A lone tryptophan sits among the hydrophobic side chains of the site targeted here, a stretch of helices, strands and loops on a SUKH-4 family immunity protein from Streptomyces. The binder is a 63-residue miniprotein with two helices. Every structure and binding outcome below is computed, and none is measured.

Target sequence: MSSAEDYEISFGLPAEFDDGYVWRRAVQESQGWKFPEGVEALIKIGNFPISAVVIDPATGIVYQYTDASMEAIPVHADVSSLAKTIGSFVAYVENYTRADDDEDVEYARRKREVDAIHDAIRLVDPLPFAHECSEWVEMSDNLEGGIYT

Starting binder: MDEERKRKLLEFFLDGIPLSAKRFKKELEEYGNSELTQKMMSDLEELEEFVEDAREYYREYLE

The predicted pose of the binder on its target:
């Protein structure tokens, strides 16, 4: 967990751009990047580990955007959903304590707790965990697997 | 969870993902005063407030 590879997880493309930076469809598509249909601009509002957190100002939909996949993937219906998702994971991290030495028991407990987060967020937003490449899915898998615990 | 890993995850959620959006609000002004842009600004202000409150609450873990 403390290998050089752990420190390679960075705010890659997002770290190179200030908040408020605007990716424009015509420019990005000329460089081979895919833009969602109907989206003309994406404005940076934050960072995931390997992608930008961006918003379409015409709809309010939040995407993750990265040169690794060269496409923008919708991850939140609005910023309120983003905030609720952040808050849910912060609460999980804050309150997590290992309760049992048996890894099978601990895995089952972590999975139940992460599944509960998924269920609660899905009540208000179907997007955060819908795409298999969502960084929230990767974060959830890592939390379930005990990589951060 | 050991304290160092907890601190790193909290820093990620509180510093890494939600950055100050002052410049984002400035860019949004170009899109007018619609109900949508007002909601985006309001939601972002609430997110910023949440992050600041959380940073103060977790101060000993974030410094």
């Amino acid at each position: 967990m403390s290998s050089a590879e752990d420190y390679e997880i960075s705010f890659g493309l997002p770290a190179e751009f200030d908040d408020g930076y605007v990716w424009r469809r015509a420019v990005q598509e000329s460089q081979g990047w895919k833009f969602p249909e109907g989206v003309e601009a994406l404005i940076k509002i934050g960072n995931f580990p390997i992608s930008a957190v961006v918003i379409d100002p015409a709809t309010g939909i939040v995407y993750q955007y990265t040169d690794a996949s060269m496409e923008a993937i919708p991850v939140h219906a609005d910023v309120s959903s983003l905030a609720k998702t952040i808050g849910s994971f912060v609460a999980y991290v804050e309150n997590y304590t290992r309760a049992d030495d048996d890894e099978d028991v601990e895995y089952a407990r972590r999975k139940r707790e992460v599944d509960a987060i998924h269920d609660a967020i899905r009540l208000v937003d179907p997007l955060p965990f819908a795409h298999e490449c969502s960084e929230w899915v990767e974060m959830s898998d890592n939390l379930e697997g005990g990589i951060y615990t | 969870m050991d304290e160092e890993r907890k601190r790193k995850l909290l820093e990620f959620f509180l510093d890494g993902i939600p950055l100050s959006a002052k410049r984002f609000k400035k860019e949004l002004e170009e899109y007018g005063n619609s109900e949508l842009t007002q909601k985006m600004m309001s939601d972002l202000e609430e997110l910023e407030e949440f992050v600041e409150d959380a940073r103060e609450y977790y101060r000993e873990y974030l410094e």

## Round 1: S20N

What happens to predicted binding with S20N, in the binder's first helix? It improves greatly. Serine only grazes target D19, whereas asparagine rests against target I45 and hydrogen-bonds to the backbone of target K44. The backbones of binder N20 and A21 also bond to that of I45, so the gain probably comes from fastening the binder along this strand. S20N is carried forward.

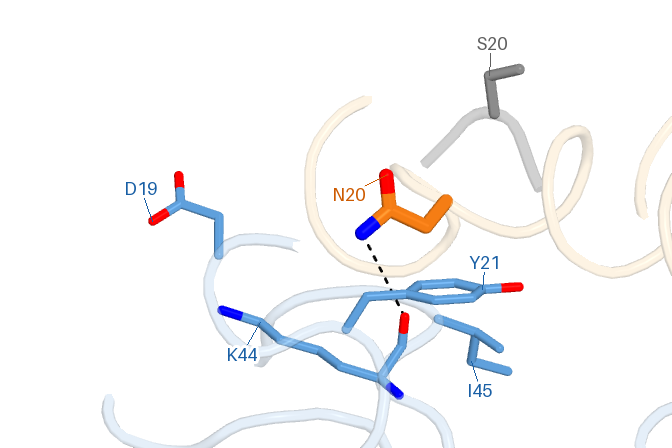
S20N, with the old side chain gray, the new one orange, and target D19, Y21, K44 and I45 blue. The close-ups each come from a single predicted structure, whose polar contacts are dashed; the text goes by what most predictions agree on, which may be fewer bonds.

## Round 2: E46R

Would E46R, in the second helix, bind better or worse than the best design so far? Worse, the prediction says. Glutamate touches target A83, hydrogen-bonds to target S80 and forms a salt bridge with target K84. Arginine finds no lasting partner, plausibly because its positive charge is unwelcome beside that lysine. The binder keeps E46.

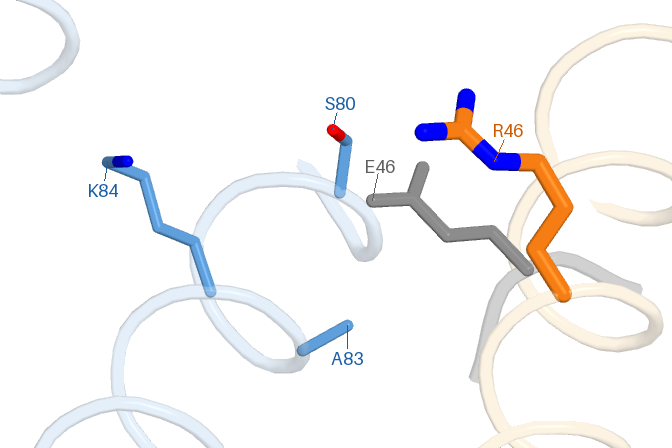
E46R beside target S80, A83 and K84.

## Round 3: F13I

Does F13I strengthen the binder's hold? No, predicted binding weakens. From the first helix, phenylalanine lies against target F89, V90, W136 and M139. Isoleucine picks up target I86 but loses the aromatic partners F89 and W136, suggesting that a smaller, branched side chain fills this patch less well. F13 stays.

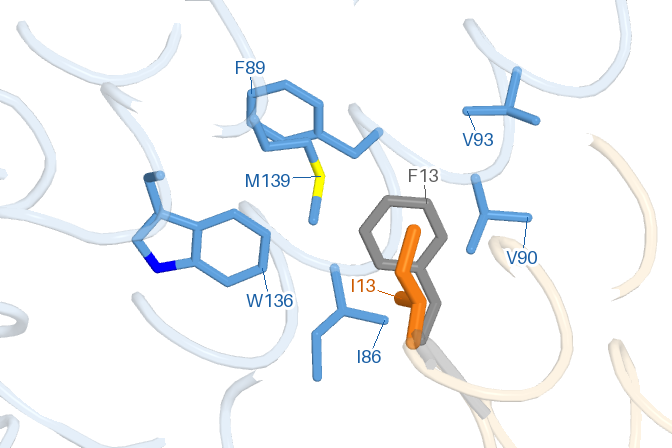
F13I among target I86, F89, V90, V93, W136 and M139.

## Round 4: M40Q

How does binding respond to M40Q, in the second helix? It is predicted to weaken. Methionine leans on target loop residue P57 and nearby G60. Glutamine still touches G60 and hydrogen-bonds to the backbone of P57, but that bond apparently does not repay the loss of a nonpolar side chain. The change is dropped.

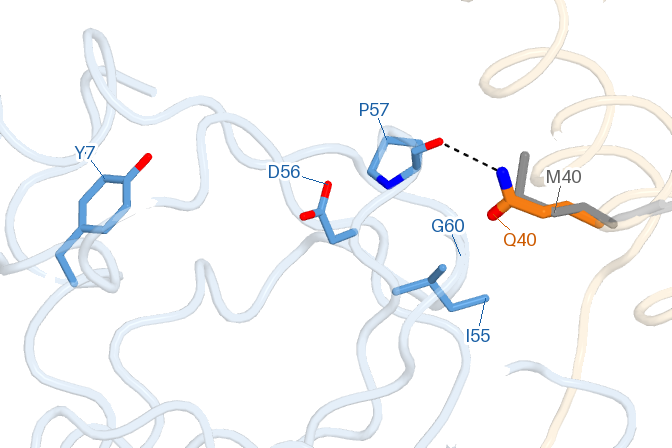
M40Q near target I55, D56, P57 and G60.

## Round 5: I17M

Is I17M expected to bind better or worse than the best design so far? Worse. Isoleucine, in the first helix, nestles against target F48, I86 and W136, and its backbone bonds to that of target N47. Methionine touches N47, F48 and I86 but loses W136 and the backbone bond. Its flexible chain may seat this segment less precisely. I17 remains.

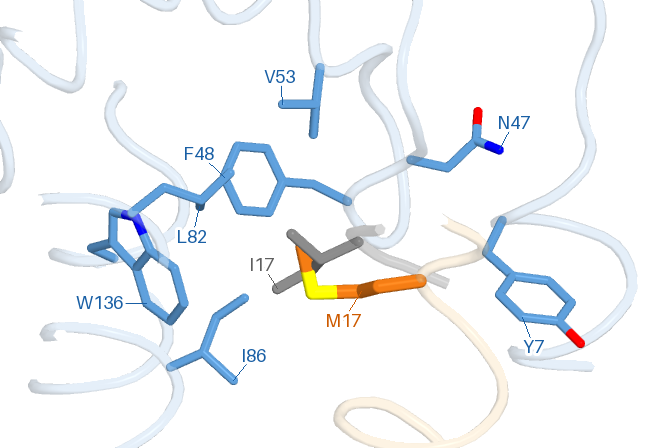
I17M with target N47, F48, I86 and W136.

## Round 6: D43E

Does D43E tighten the binder's grip? No, modelled binding becomes much weaker. At this second-helix position, both acids touch target V79 and S80 and sit near the like charge of target D78, so the local contacts do not explain the drop. Farther off, binder E27 loses its hydrogen bond to target Y21. D43 is retained.

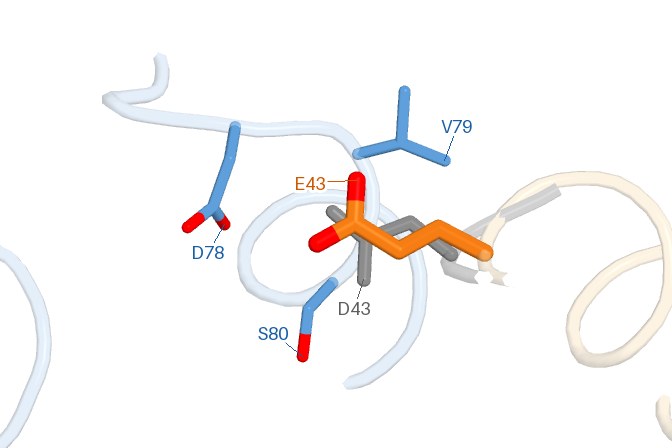
D43E next to target D78, V79 and S80.

## Round 7: N33Y

What does N33Y, in the loop between the binder's helices, do to binding? It weakens it sharply in the prediction. Neither residue makes a persistent contact with the target. Binder A21 loses its bond to target I45, and binder E27 its bond to target Y21, which hints that the loop affects how the first helix sits, but the cause is unclear. N33 stays.

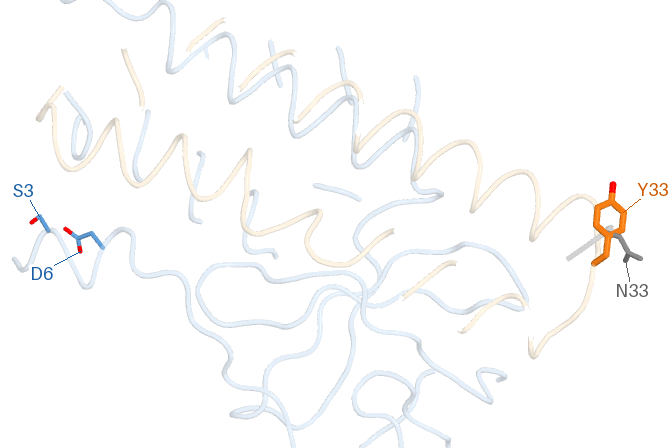
N33Y with target S3 and D6.

## Round 8: M40I

Would M40I fare better or worse than the best design so far? Its computed binding is far worse. Isoleucine keeps target G60 but trades target P57 for I55, while binder I17 and N20 lose their backbone bonds to the target strand. Since polar glutamine and nonpolar isoleucine both fall short, the position may need methionine's combination of reach and hydrophobicity. M40 is kept.

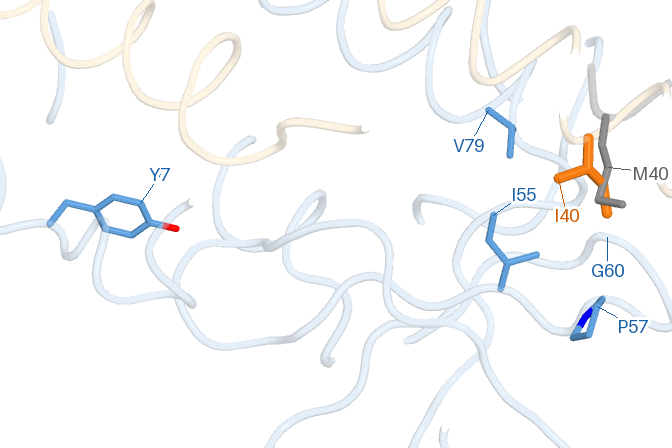
M40I near target I55, P57, G60 and V79.

## Round 9: K6E

Does K6E, early in the first helix, help the binder hold on? No, predicted binding falls steeply. Lysine lies against target E94, whereas glutamate only brushes target V93. The binder shifts on the target, and its I17 loses contact with target W136. Repulsion between the new acid and E94 is a likely cause. K6 remains.

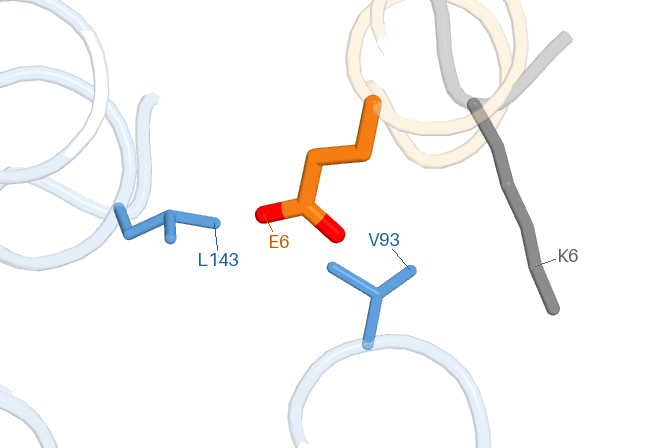
K6E near target V93 and L143, with the old binder laid onto the new pose.

## Round 10: G16T

What happens if we go with G16T, in the first helix? Predicted binding improves. Threonine keeps glycine's backbone bond to target N47 and adds a side chain that rests on the same residue, probably making a closer fit. Binder N20 now touches target K44 without hydrogen-bonding to it, so that bond appears dispensable. G16T joins S20N in the best design so far.

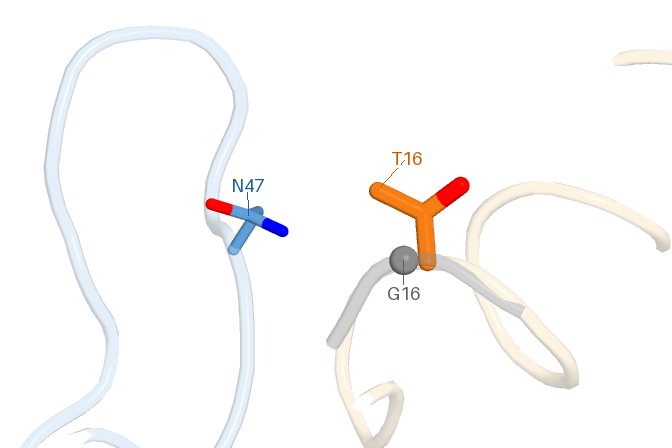
G16T beside target N47.

## Round 11: M1S

Would M1S bind better or worse than the best design so far? Much worse, by prediction. Although it sits at the binder's very tip, methionine lies against target Y96, Y148 and T149. Serine holds none of them and is presumably too short and polar to cover the tyrosine rings. M1 stays.

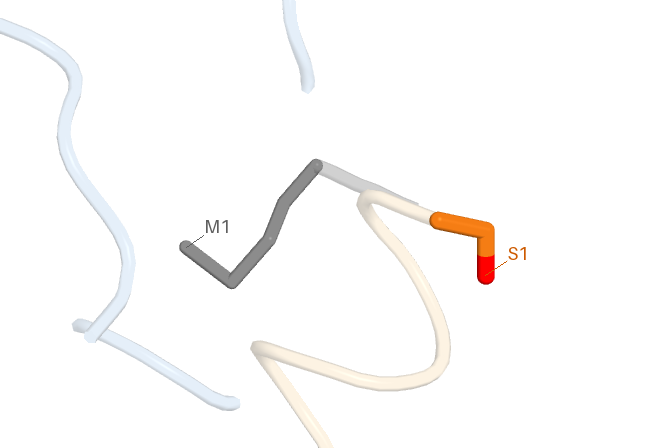
M1S, with the old binder laid onto the new pose and no target residue close enough to draw.

## Round 12: F13I with T16

Does F13I strengthen binding now that the binder carries T16? No, modelled binding is far weaker. Isoleucine reaches target I86, V90, M139 and this time F89, but again misses W136. The loss shared by both attempts suggests that phenylalanine's reach to the target's tryptophan matters. F13 is kept.

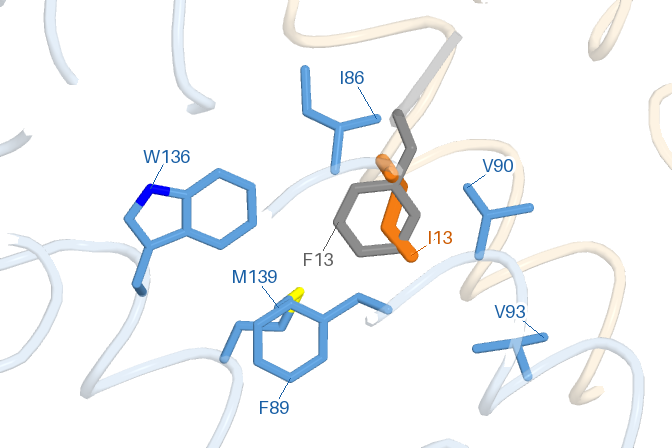
F13I in the T16 binder, among target I86, F89, V90, V93, W136 and M139.

## Round 13: R5G

What becomes of binding with R5G, near the start of the first helix? It is predicted to stay roughly unchanged. Arginine lies on target Y148 and hydrogen-bonds to the backbone of target T149, and glycine does neither. Those contacts may be worth little, or new ones from binder L10 and Y57 to target E94 may compensate. The change is not carried forward.

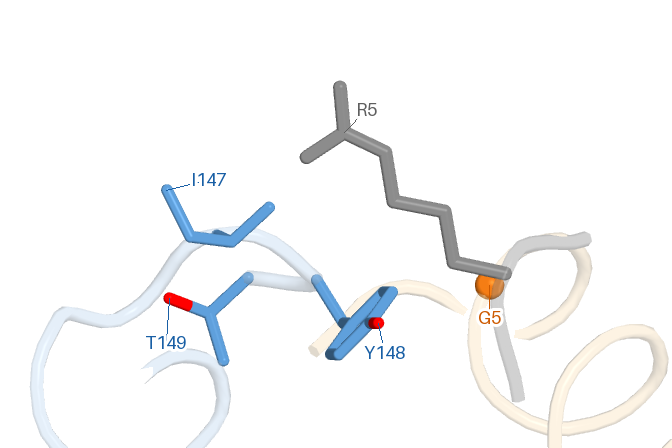
R5G beside target I147, Y148 and T149.

## Round 14: E27A

Should E27A bind better or worse than the best design so far? The prediction is far worse. Glutamate, late in the first helix, touches and hydrogen-bonds to target Y21, while alanine meets only target I43. Binder N20 and A21 also lose contacts with the target strand, so E27 may help position this stretch. A new salt bridge from binder E30 to target R24 does not make up the difference. E27 remains.

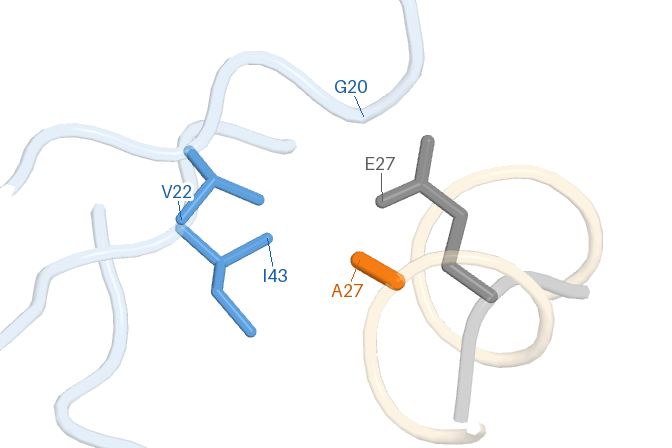
E27A near target G20, V22 and I43, with the old binder laid onto the new pose.

## Round 15: I17F

Does I17F give the binder a firmer hold? No, computed binding drops greatly. Phenylalanine keeps target F48, I86 and W136 and touches target N47, but loses the backbone bond to it. Methionine also loses that bond, which suggests that isoleucine's compact shape fills the patch while letting the backbones meet. I17 stays.

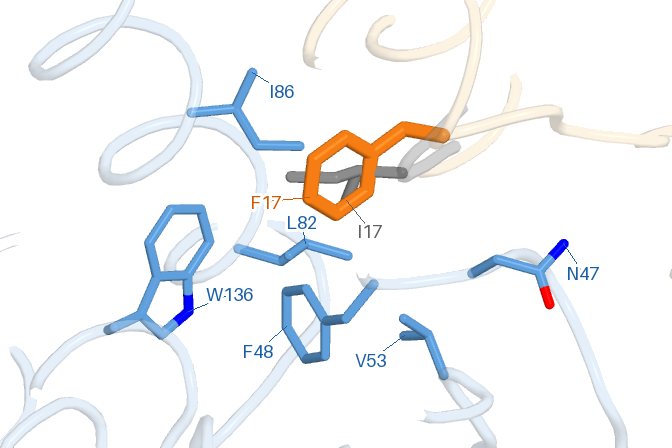
I17F with target N47, F48, I86 and W136.

## Round 16: F24L

How does binding change with F24L, in the first helix? It is predicted to become much weaker. Leucine touches target I43, I45 and I55 just as phenylalanine does, so the partners alone do not explain the result. The broader ring may cover them better and steady its neighbours, since with leucine, binder I17, A21 and E27 lose hydrogen bonds to the target. F24 is kept.

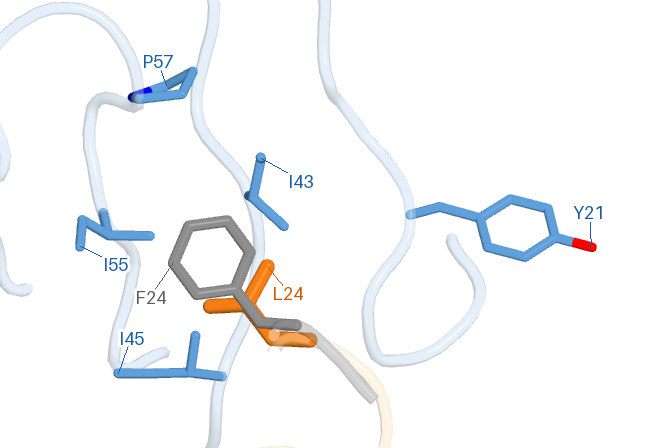
F24L among target Y21, I43, I45, I55 and P57.

## What the target wants

The best design overall carries S20N and G16T. It is predicted to bind far better than the starting binder, and its interface is modelled with confidence.

Final binder: MDEERKRKLLEFFLDTIPLNAKRFKKELEEYGNSELTQKMMSDLEELEEFVEDAREYYREYLE

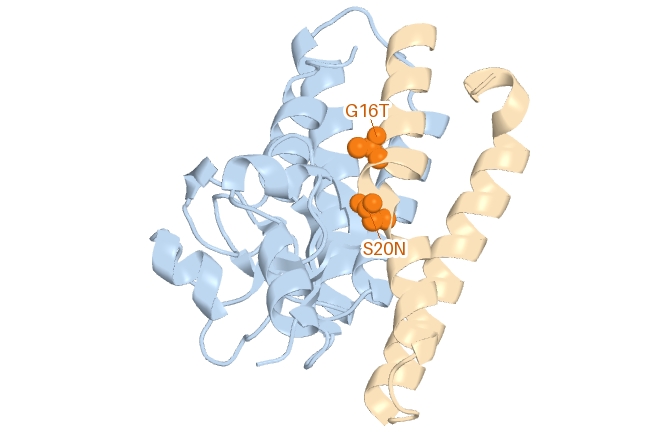
The final complex, with the target pale blue, the binder pale orange, and the side chains from G16T and S20N as orange spheres.

The predictions favor a binder whose backbone hydrogen-bonds to the target strand at I45 and N47, with threonine at binder position 16, isoleucine at 17 and asparagine at 20. Around that segment they favor hydrophobic side chains of particular shapes: phenylalanine at 13 reaching target W136, phenylalanine at 24 over the target's strand isoleucines, methionine at 1 against target Y96 and Y148, and methionine at 40 against target P57. The preferred polar pairings are binder K6 with target E94, binder E27 with target Y21, and binder E46 with target K84.

The predictions argue against reversing the charge at binder position 6 or 46, shrinking the side chain at 1, 13, 24 or 27, and treating hydrophobic residues as interchangeable at 17 or 40. They also disfavor glutamate at 43 and tyrosine at 33, for reasons the contacts leave open, while position 5 tolerates losing its side chain.